# Trying substitutions in a minibinder against a DUF1876 protein

The target is a DUF1876 domain-containing protein from Actinomycetes.

Target sequence: MHQDKDWQLTVHISEQDRYTEAEAKLSTPNGTLTGRGVARRNPRDADVPSIGDELAVSRALSELSHGLLDAAAREISQIEHRKVRLTH

Starting binder sequence: MKRKRKRILPFSFSLSDDLDDDVDSKAVELLYVALEILEMIDDLFAKFERKYGLNSDEDEDGDYWYSEIKKKYREAQRLRKKVKKALKELKKN

This is the structural model for those sequences.
Amino acid sequence: MHQDKDWQLTVHISEQDRYTEAEAKLSTPNGTLTGRGVARRNPRDADVPSIGDELAVSRALSELSHGLLDAAAREISQIEHRKVRLTH
Amino acid sequence: MKRKRKRILPFSFSLSDDLDDDVDSKAVELLYVALEILEMIDDLFAKFERKYGLNSDEDEDGDYWYSEIKKKYREAQRLRKKVKKALKELKKN
Repeated sequence: MHQDKDWQLTVHISEQDRYTEAEAKLSTPNGTLTGRGVARRNPRDADVPSIGDELAVSRALSELSHGLLDAAAREISQIEHRKVRLTH
Repeated sequence: MKRKRKRILPFSFSLSDDLDDDVDSKAVELLYVALEILEMIDDLFAKFERKYGLNSDEDEDGDYWYSEIKKKYREAQRLRKKVKKALKELKKN
């Protein structure tokens, strides 16, 4: 039995005025996958600390998750059997 | 120049391989990592519910944020179903 691969996910958050940007980077032995999310506070929105961070991070993680599904679909396609449809 | 905050949230995790056939374990690894990341979205939504008190939609100031985060939670639930389905297909051999 082989538990072998360490995957590292980092999320970088930058806040500036009403603008929050999050970038999620997943480091694998084969390369890096990224997801990016942005949240802008509407002038009418409540000034709730950190909620922009949470939304931006959620968007970044969502994009990264879609990238992972796409990568898995490519690997499955290369095998040619037992294909899994991961498209929307 | 306005203040700028950078936060690095490192995560590491290990995956178990299932080597019972010729199915590329790389696809399985990618799908399990996707599940872990989707769980992080669930955790963010749960944290938001506790902070914001989502028992009522009467809070005008929170309507935008609530709507947007709830969209991401629902997307994560749909993606989790797709990932689980893909894992079942890969393991039917």

Nothing here has been measured in a lab: the structures and the effects on binding are all computed predictions.

## Trial 1: D61M

The binder's D61 sits in a loop and only grazes the target's R44 and D45. Swapping in D61M is predicted to leave binding about as good as before, so the starting design remains the parent sequence. The methionine finds no lasting partner, which suggests that this position contributes little.

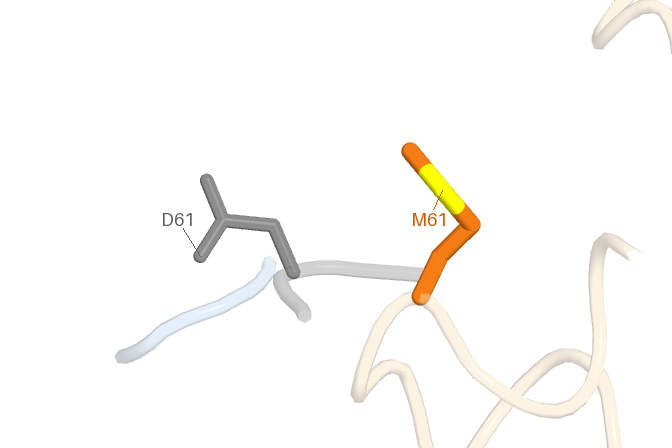
D61M with the old binder overlaid on the new pose, the old side chain gray and the new one orange; target residues, blue in these close-ups, are too distant to appear. Throughout, dashed lines are the polar contacts of just the one model drawn; the text counts only contacts that most of the models share.

## Trial 2: M40V and E68Y

M40, in the binder's first helix, rests against target L9. E68, in the second, touches target L55 and forms a salt bridge with R59. Were the binder to take on both substitutions, the predicted result would be a loss of binding.

V40 meets target L61 instead of L9, while Y68 lies against target R59 and hydrogen bonds to it. Shorter reach or the missing charge pair could be responsible, but the trial cannot separate them.

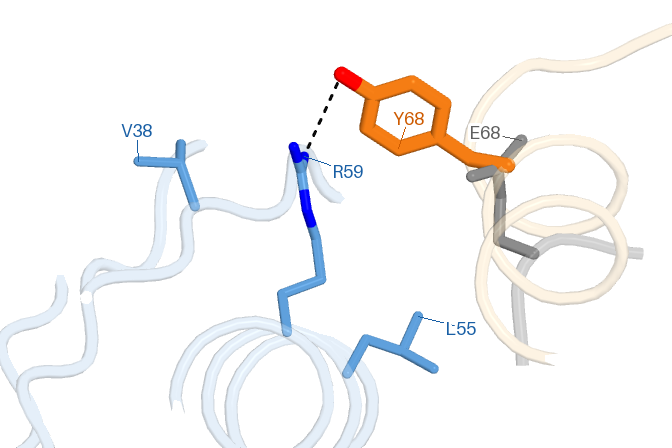
E68Y beside target V38, L55 and R59.

## Trial 3: I41K

Let's talk about I41K, which replaces a first-helix isoleucine nestled against target L61 and S62. It is predicted to hurt binding.

The lysine keeps only L61. Binder L44 also loses contact with target V57, and binder K51 loses its hydrogen bond to target S50. A charged group is probably costly to bury along this largely hydrophobic seam.

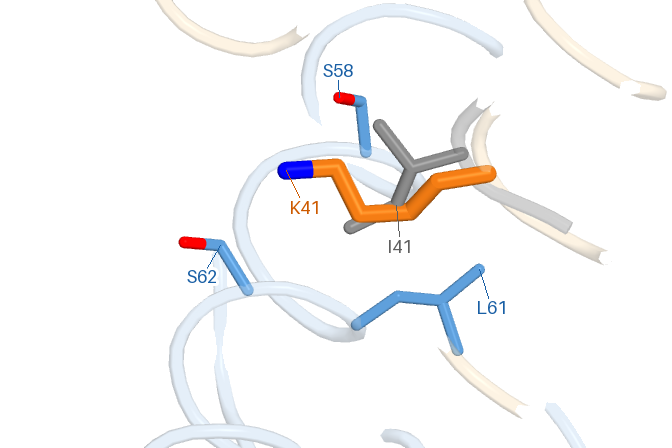
I41K with target S58, L61 and S62.

## Trial 4: K4N and L90V

Binder K4, in a loop, brushes target S14 and E15, while L90 in the second helix leans on target I76. Swapping in K4N and L90V is expected to give a roughly equal binder, and neither is kept.

N4 hydrogen bonds to target S14, and V90 still reaches I76. Binder R3 gains a salt bridge to target E15 as binder K26 loses its bridge to target E75, so small gains and losses may cancel.

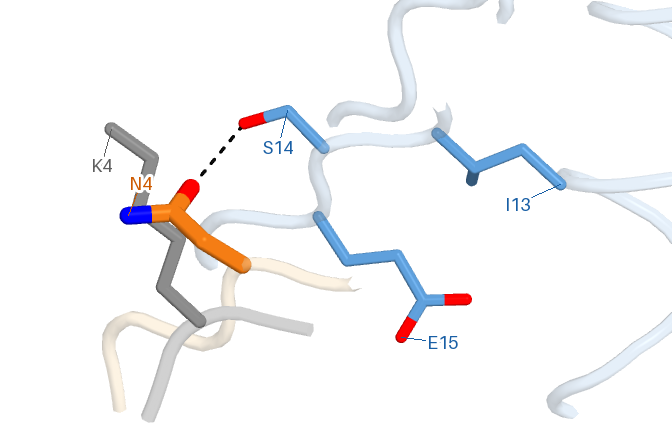
K4N near target I13, S14 and E15.

## Trial 5: R5Q and E89K

R5, on the binder's strand, forms a salt bridge with target E15. E89, in the second helix, has no regular partner on the target. Were the binder to take on R5Q and E89K, modelled binding would hardly change, so the parent sequence stays.

Q5 pairs its backbone with that of target E15, perhaps offsetting the lost bridge. K89 remains out of contact.

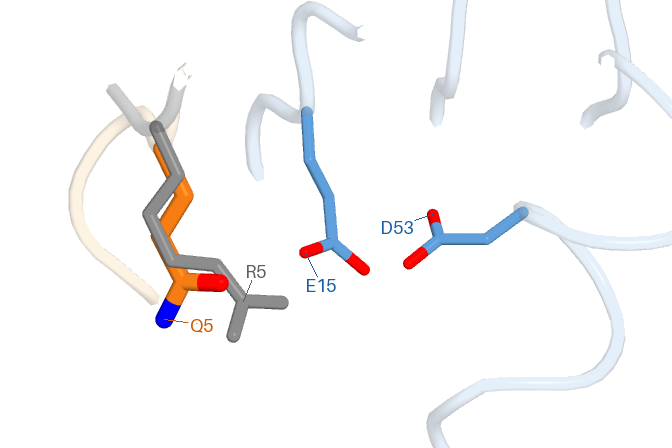
R5Q with target E15 and D53.

## Trial 6: V33E

Consider V33E, at a first-helix valine tucked among target W7, L26 and L68. It is predicted to hurt binding severely.

The binder can no longer be placed reliably on the target, so new contacts cannot be trusted. The likely problem is that glutamate must shed its water to enter a hydrophobic pocket, and none of these neighbors can balance its charge.

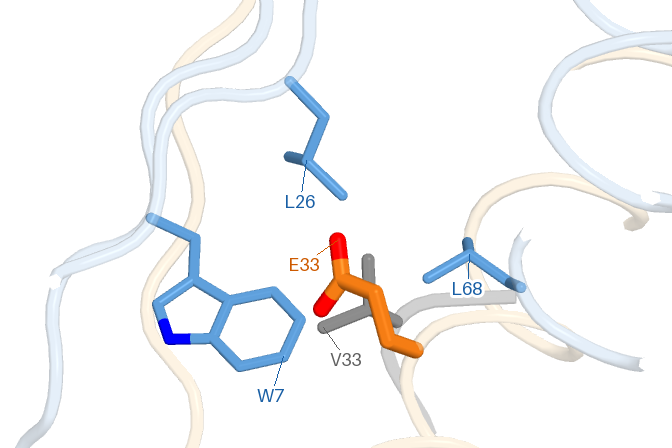
V33E with target W7, L26 and L68.

## Trial 7: D24E

Binder D24, in the loop before the first helix, lies against target I79. Swapping in D24E leaves predicted binding about level, and it is not adopted. Glutamate still touches I79 and comes near the similarly charged target E80. Any repulsion seems too weak to matter.

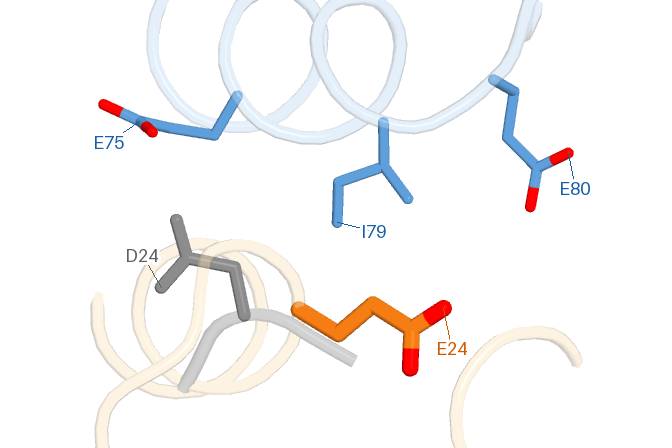
D24E near target E75, I79 and E80.

## Trial 8: D17L

D17, toward the end of the binder's strand, makes only glancing contact with target M1 and H2. Were the binder to take on D17L, the predicted result would be an improvement in binding. It joins the parent sequence.

The backbone of L17 now hydrogen bonds to target H2 and pairs with the backbone of Q3, while binder L19 pairs with target M1. Binder K26 loses its salt bridge to target E75. Leucine suits a β-strand better than aspartate does, so it probably helps by extending the sheet shared between the proteins.

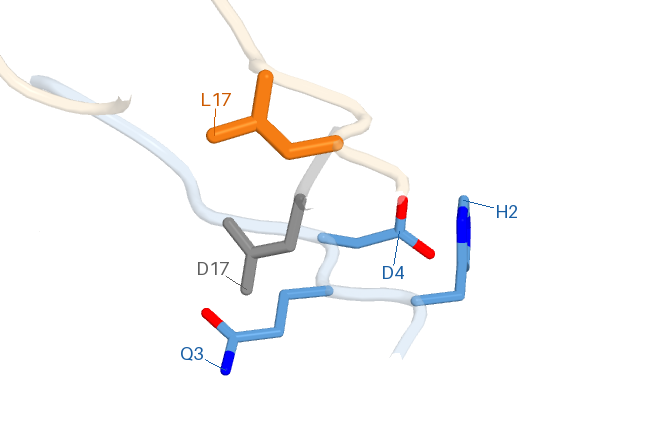
D17L alongside target H2, Q3 and D4.

## Trial 9: L15I and E29F

On the binder's strand, L15 pairs with the backbone of target K5 and touches W7. First-helix E29 lies against the same target residues, with a salt bridge to K5 and a hydrogen bond to W7. What about L15I and E29F together? They are predicted to hurt binding.

I15 keeps the backbone pairing but loses W7. F29 touches K5 and W7 but cannot supply glutamate's polar bonds. Either loss could explain the decline.

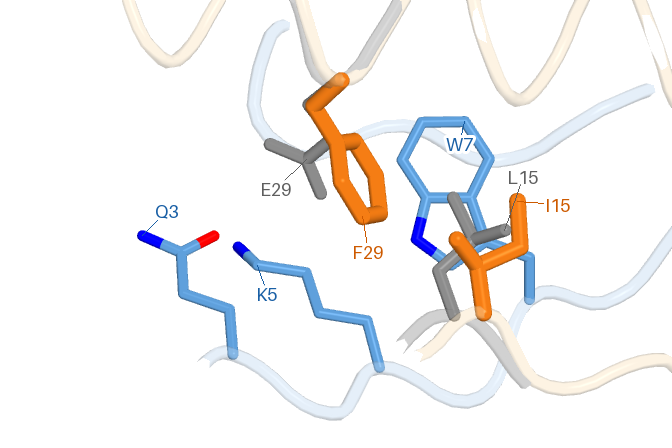
E29F and L15I with target Q3, K5 and W7.

## Trial 10: E29Q

This time binder E29, the partner of target K5 and W7, changes alone. Swapping in E29Q is expected to make a weaker binder.

Q29 only skims target Q3 and K5. Binder L30 picks up target W7, but strand contacts fall away, including binder L15 with W7 and binder S12 with target Q8. Glutamine is nearly glutamate's shape but neutral, so the negative charge appears to matter here.

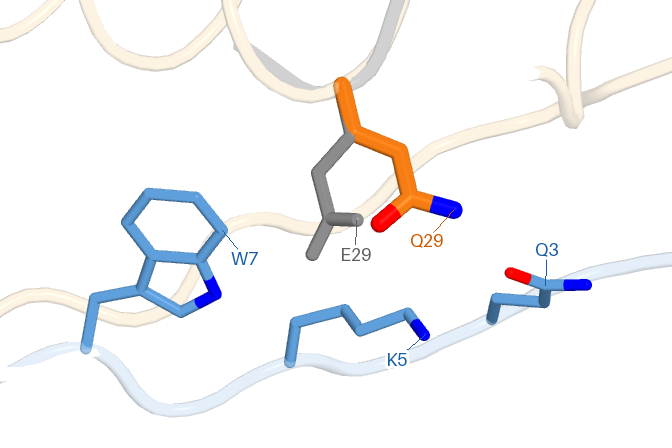
E29Q with target Q3, K5 and W7.

## Trial 11: V83D

V83, in the binder's second helix, sits against target L69. Were the binder to take on V83D, the computed result would be a large loss of binding.

Aspartate still touches L69, and the hydrogen bond between binder S12 and target Q8 disappears. The contacts alone hardly explain so large a drop. A plausible cause is the cost of pressing a charge against leucine, away from water.

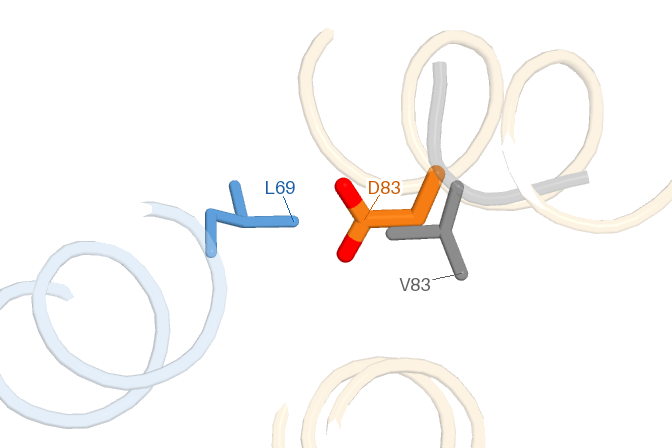
V83D beside target L69.

## Trial 12: L35I and W65M

Let's talk about L35I and W65M. First-helix L35 has no persistent target contact, whereas second-helix W65 spreads across target R40, R41, D45 and I51, hydrogen bonding to D45. The pair is predicted to help binding, and both enter the parent sequence.

I35 stays off the interface. M65 touches target R41, I51 and L55, and binder K6 gains contact with target S14. Flexible methionine may fit the I51 and L55 patch better than a bulky ring, although I35 could contribute through the binder's own fold.

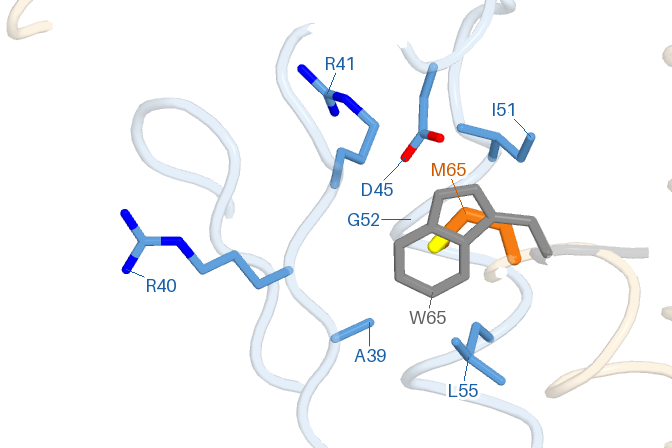
W65M among target A39, R40, R41, D45, I51, G52 and L55.

## Trial 13: I37T

First-helix I37 contacts target L61 and L64. Swapping in I37T is predicted to leave an equally capable binder, and isoleucine stays. The smaller threonine only brushes target L9, L61, L64, S65 and L68. The contacts do not explain why this looser fit is tolerated.

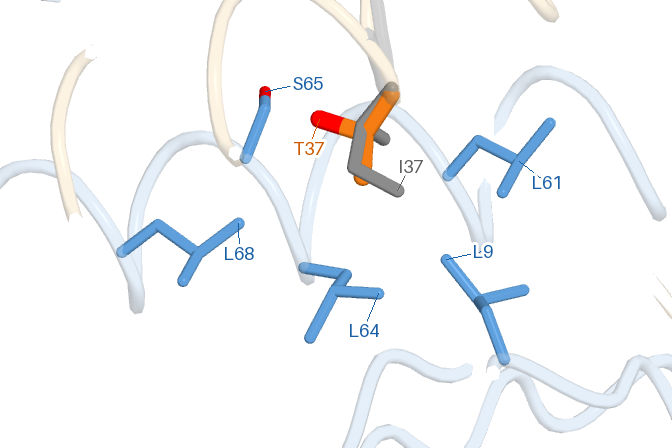
I37T with target L9, L61, L64, S65 and L68.

## Trial 14: L38E and I41V

In the binder's first helix, L38 touches target S65, and I41 spans target S58, L61 and S62. Were the binder to take on L38E and I41V, binding would be expected to weaken.

E38 hydrogen bonds to S65, but V41 retains only L61. The second helix's contacts shift too, with binder K82 replacing V83 against target L69. Valine's narrower footprint echoes that of lysine at position 41, suggesting that isoleucine's fit matters, though the new charge at 38 may share the blame.

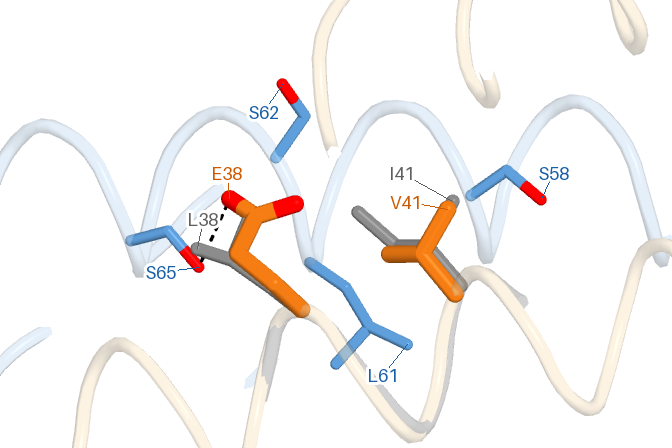
I41V and L38E with target S58, L61, S62 and S65.

## Trial 15: S16A

Take S16A, which replaces a strand serine that hydrogen bonds to target D4. It makes no real difference to predicted binding and is not kept. Alanine merely grazes target Q3 and D4. The lost bond may be worth little because water can take its place.

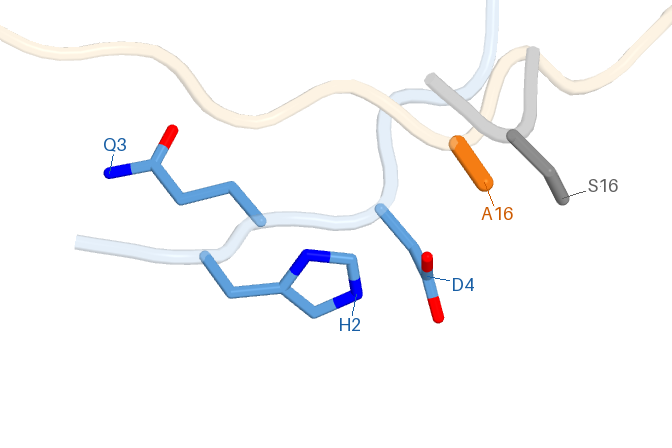
S16A near target H2, Q3 and D4.

## Trial 16: S14T

S14, also on the binder's strand, hydrogen bonds to target D6. Swapping in S14T is predicted to make a stronger binder, and it joins the parent sequence.

Threonine bonds to the same partner, so the contacts do not explain the gain. Its β-branched side chain favors an extended backbone and may steady the strand while preserving the hydroxyl.

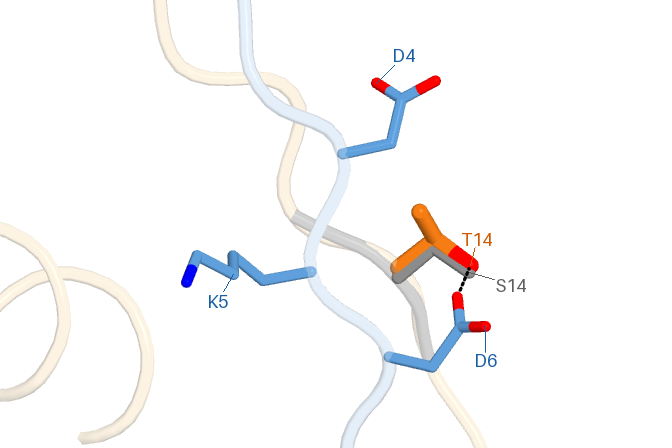
S14T alongside target D4, K5 and D6.

## Trial 17: D24N

Binder D24 still rests on target I79 from its loop. Were the binder to take on D24N, computed binding would be essentially unchanged, so aspartate stays. Asparagine has only faint contact with I79. Together with D24E, this suggests that neither exact length nor charge is critical here.

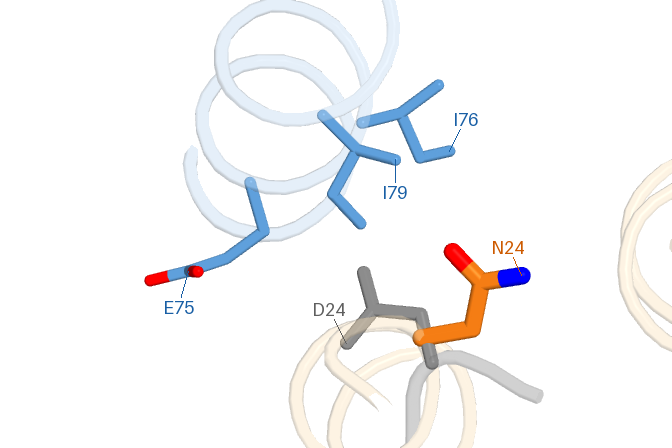
D24N near target E75, I76 and I79.

## Trial 18: V83L

Let's talk about V83L, which enlarges the second-helix residue facing target L69. It is predicted to hurt binding, and valine stays.

Leucine still meets L69, but binder I69 loses target E54, and binder E75 loses its hydrogen bonds to target S62 and H66. The extra bulk may nudge the helix out of position. With V83D also in mind, this site seems to prefer something both small and nonpolar.

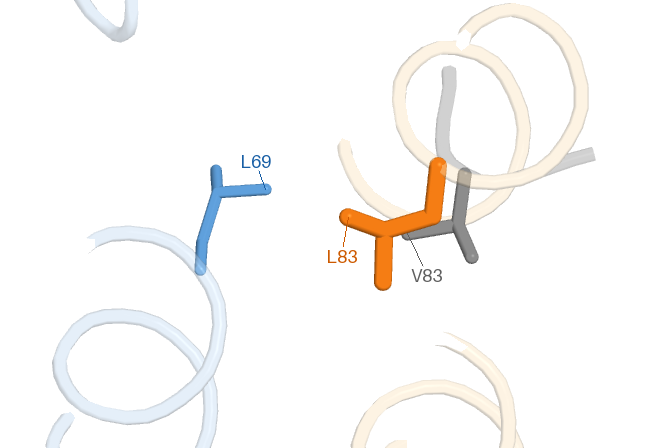
V83L beside target L69.

## The design with S14T, D17L, L35I and W65M

The best design carries these four substitutions. It is predicted to bind far better than the starting design, and its interface is modelled with confidence.

Final binder sequence: MKRKRKRILPFSFTLSLDLDDDVDSKAVELLYVAIEILEMIDDLFAKFERKYGLNSDEDEDGDYMYSEIKKKYREAQRLRKKVKKALKELKKN

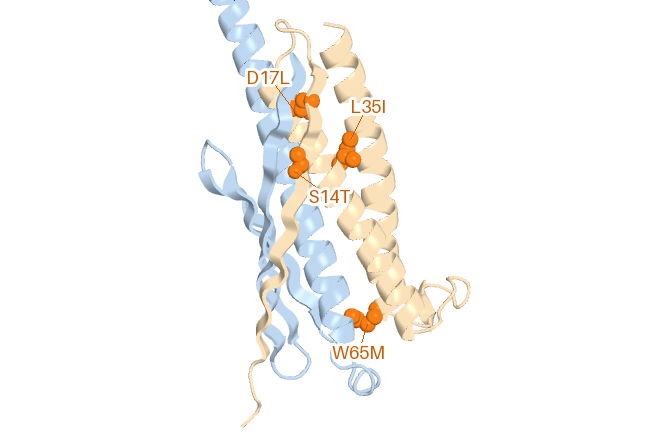
The whole final complex, with the target pale blue, the binder pale orange and the side chains changed by S14T, D17L, L35I and W65M as orange spheres.

## What this target wants from a binder

The predictions favor a long binder strand, here residues 5 to 19, whose backbone pairs with the target's from E15 back to M1. Strand-friendly side chains suit it, notably threonine at binder position 14 and leucine rather than aspartate at 17.

Along the binder's helices, they favor nonpolar residues of fitting size: valine at 33 against target W7 and L68, isoleucine at 41 against target L61, and valine at 83 against target L69. Methionine at 65, facing target I51 and L55, is favored in combination with isoleucine at 35. Binder position 29 prefers glutamate beside target K5 and W7, although the final model retains the hydrogen bond without the salt bridge. Binder M40 and E68 also look worth keeping, with the caveat that they change only as a pair.

The predictions argue against a charge at binder positions 33, 41 or 83, extra bulk at 83, and a neutral residue at 29. Positions 4, 5, 16, 24, 37, 61, 89 and 90 appear more forgiving, at least of the substitutions tried.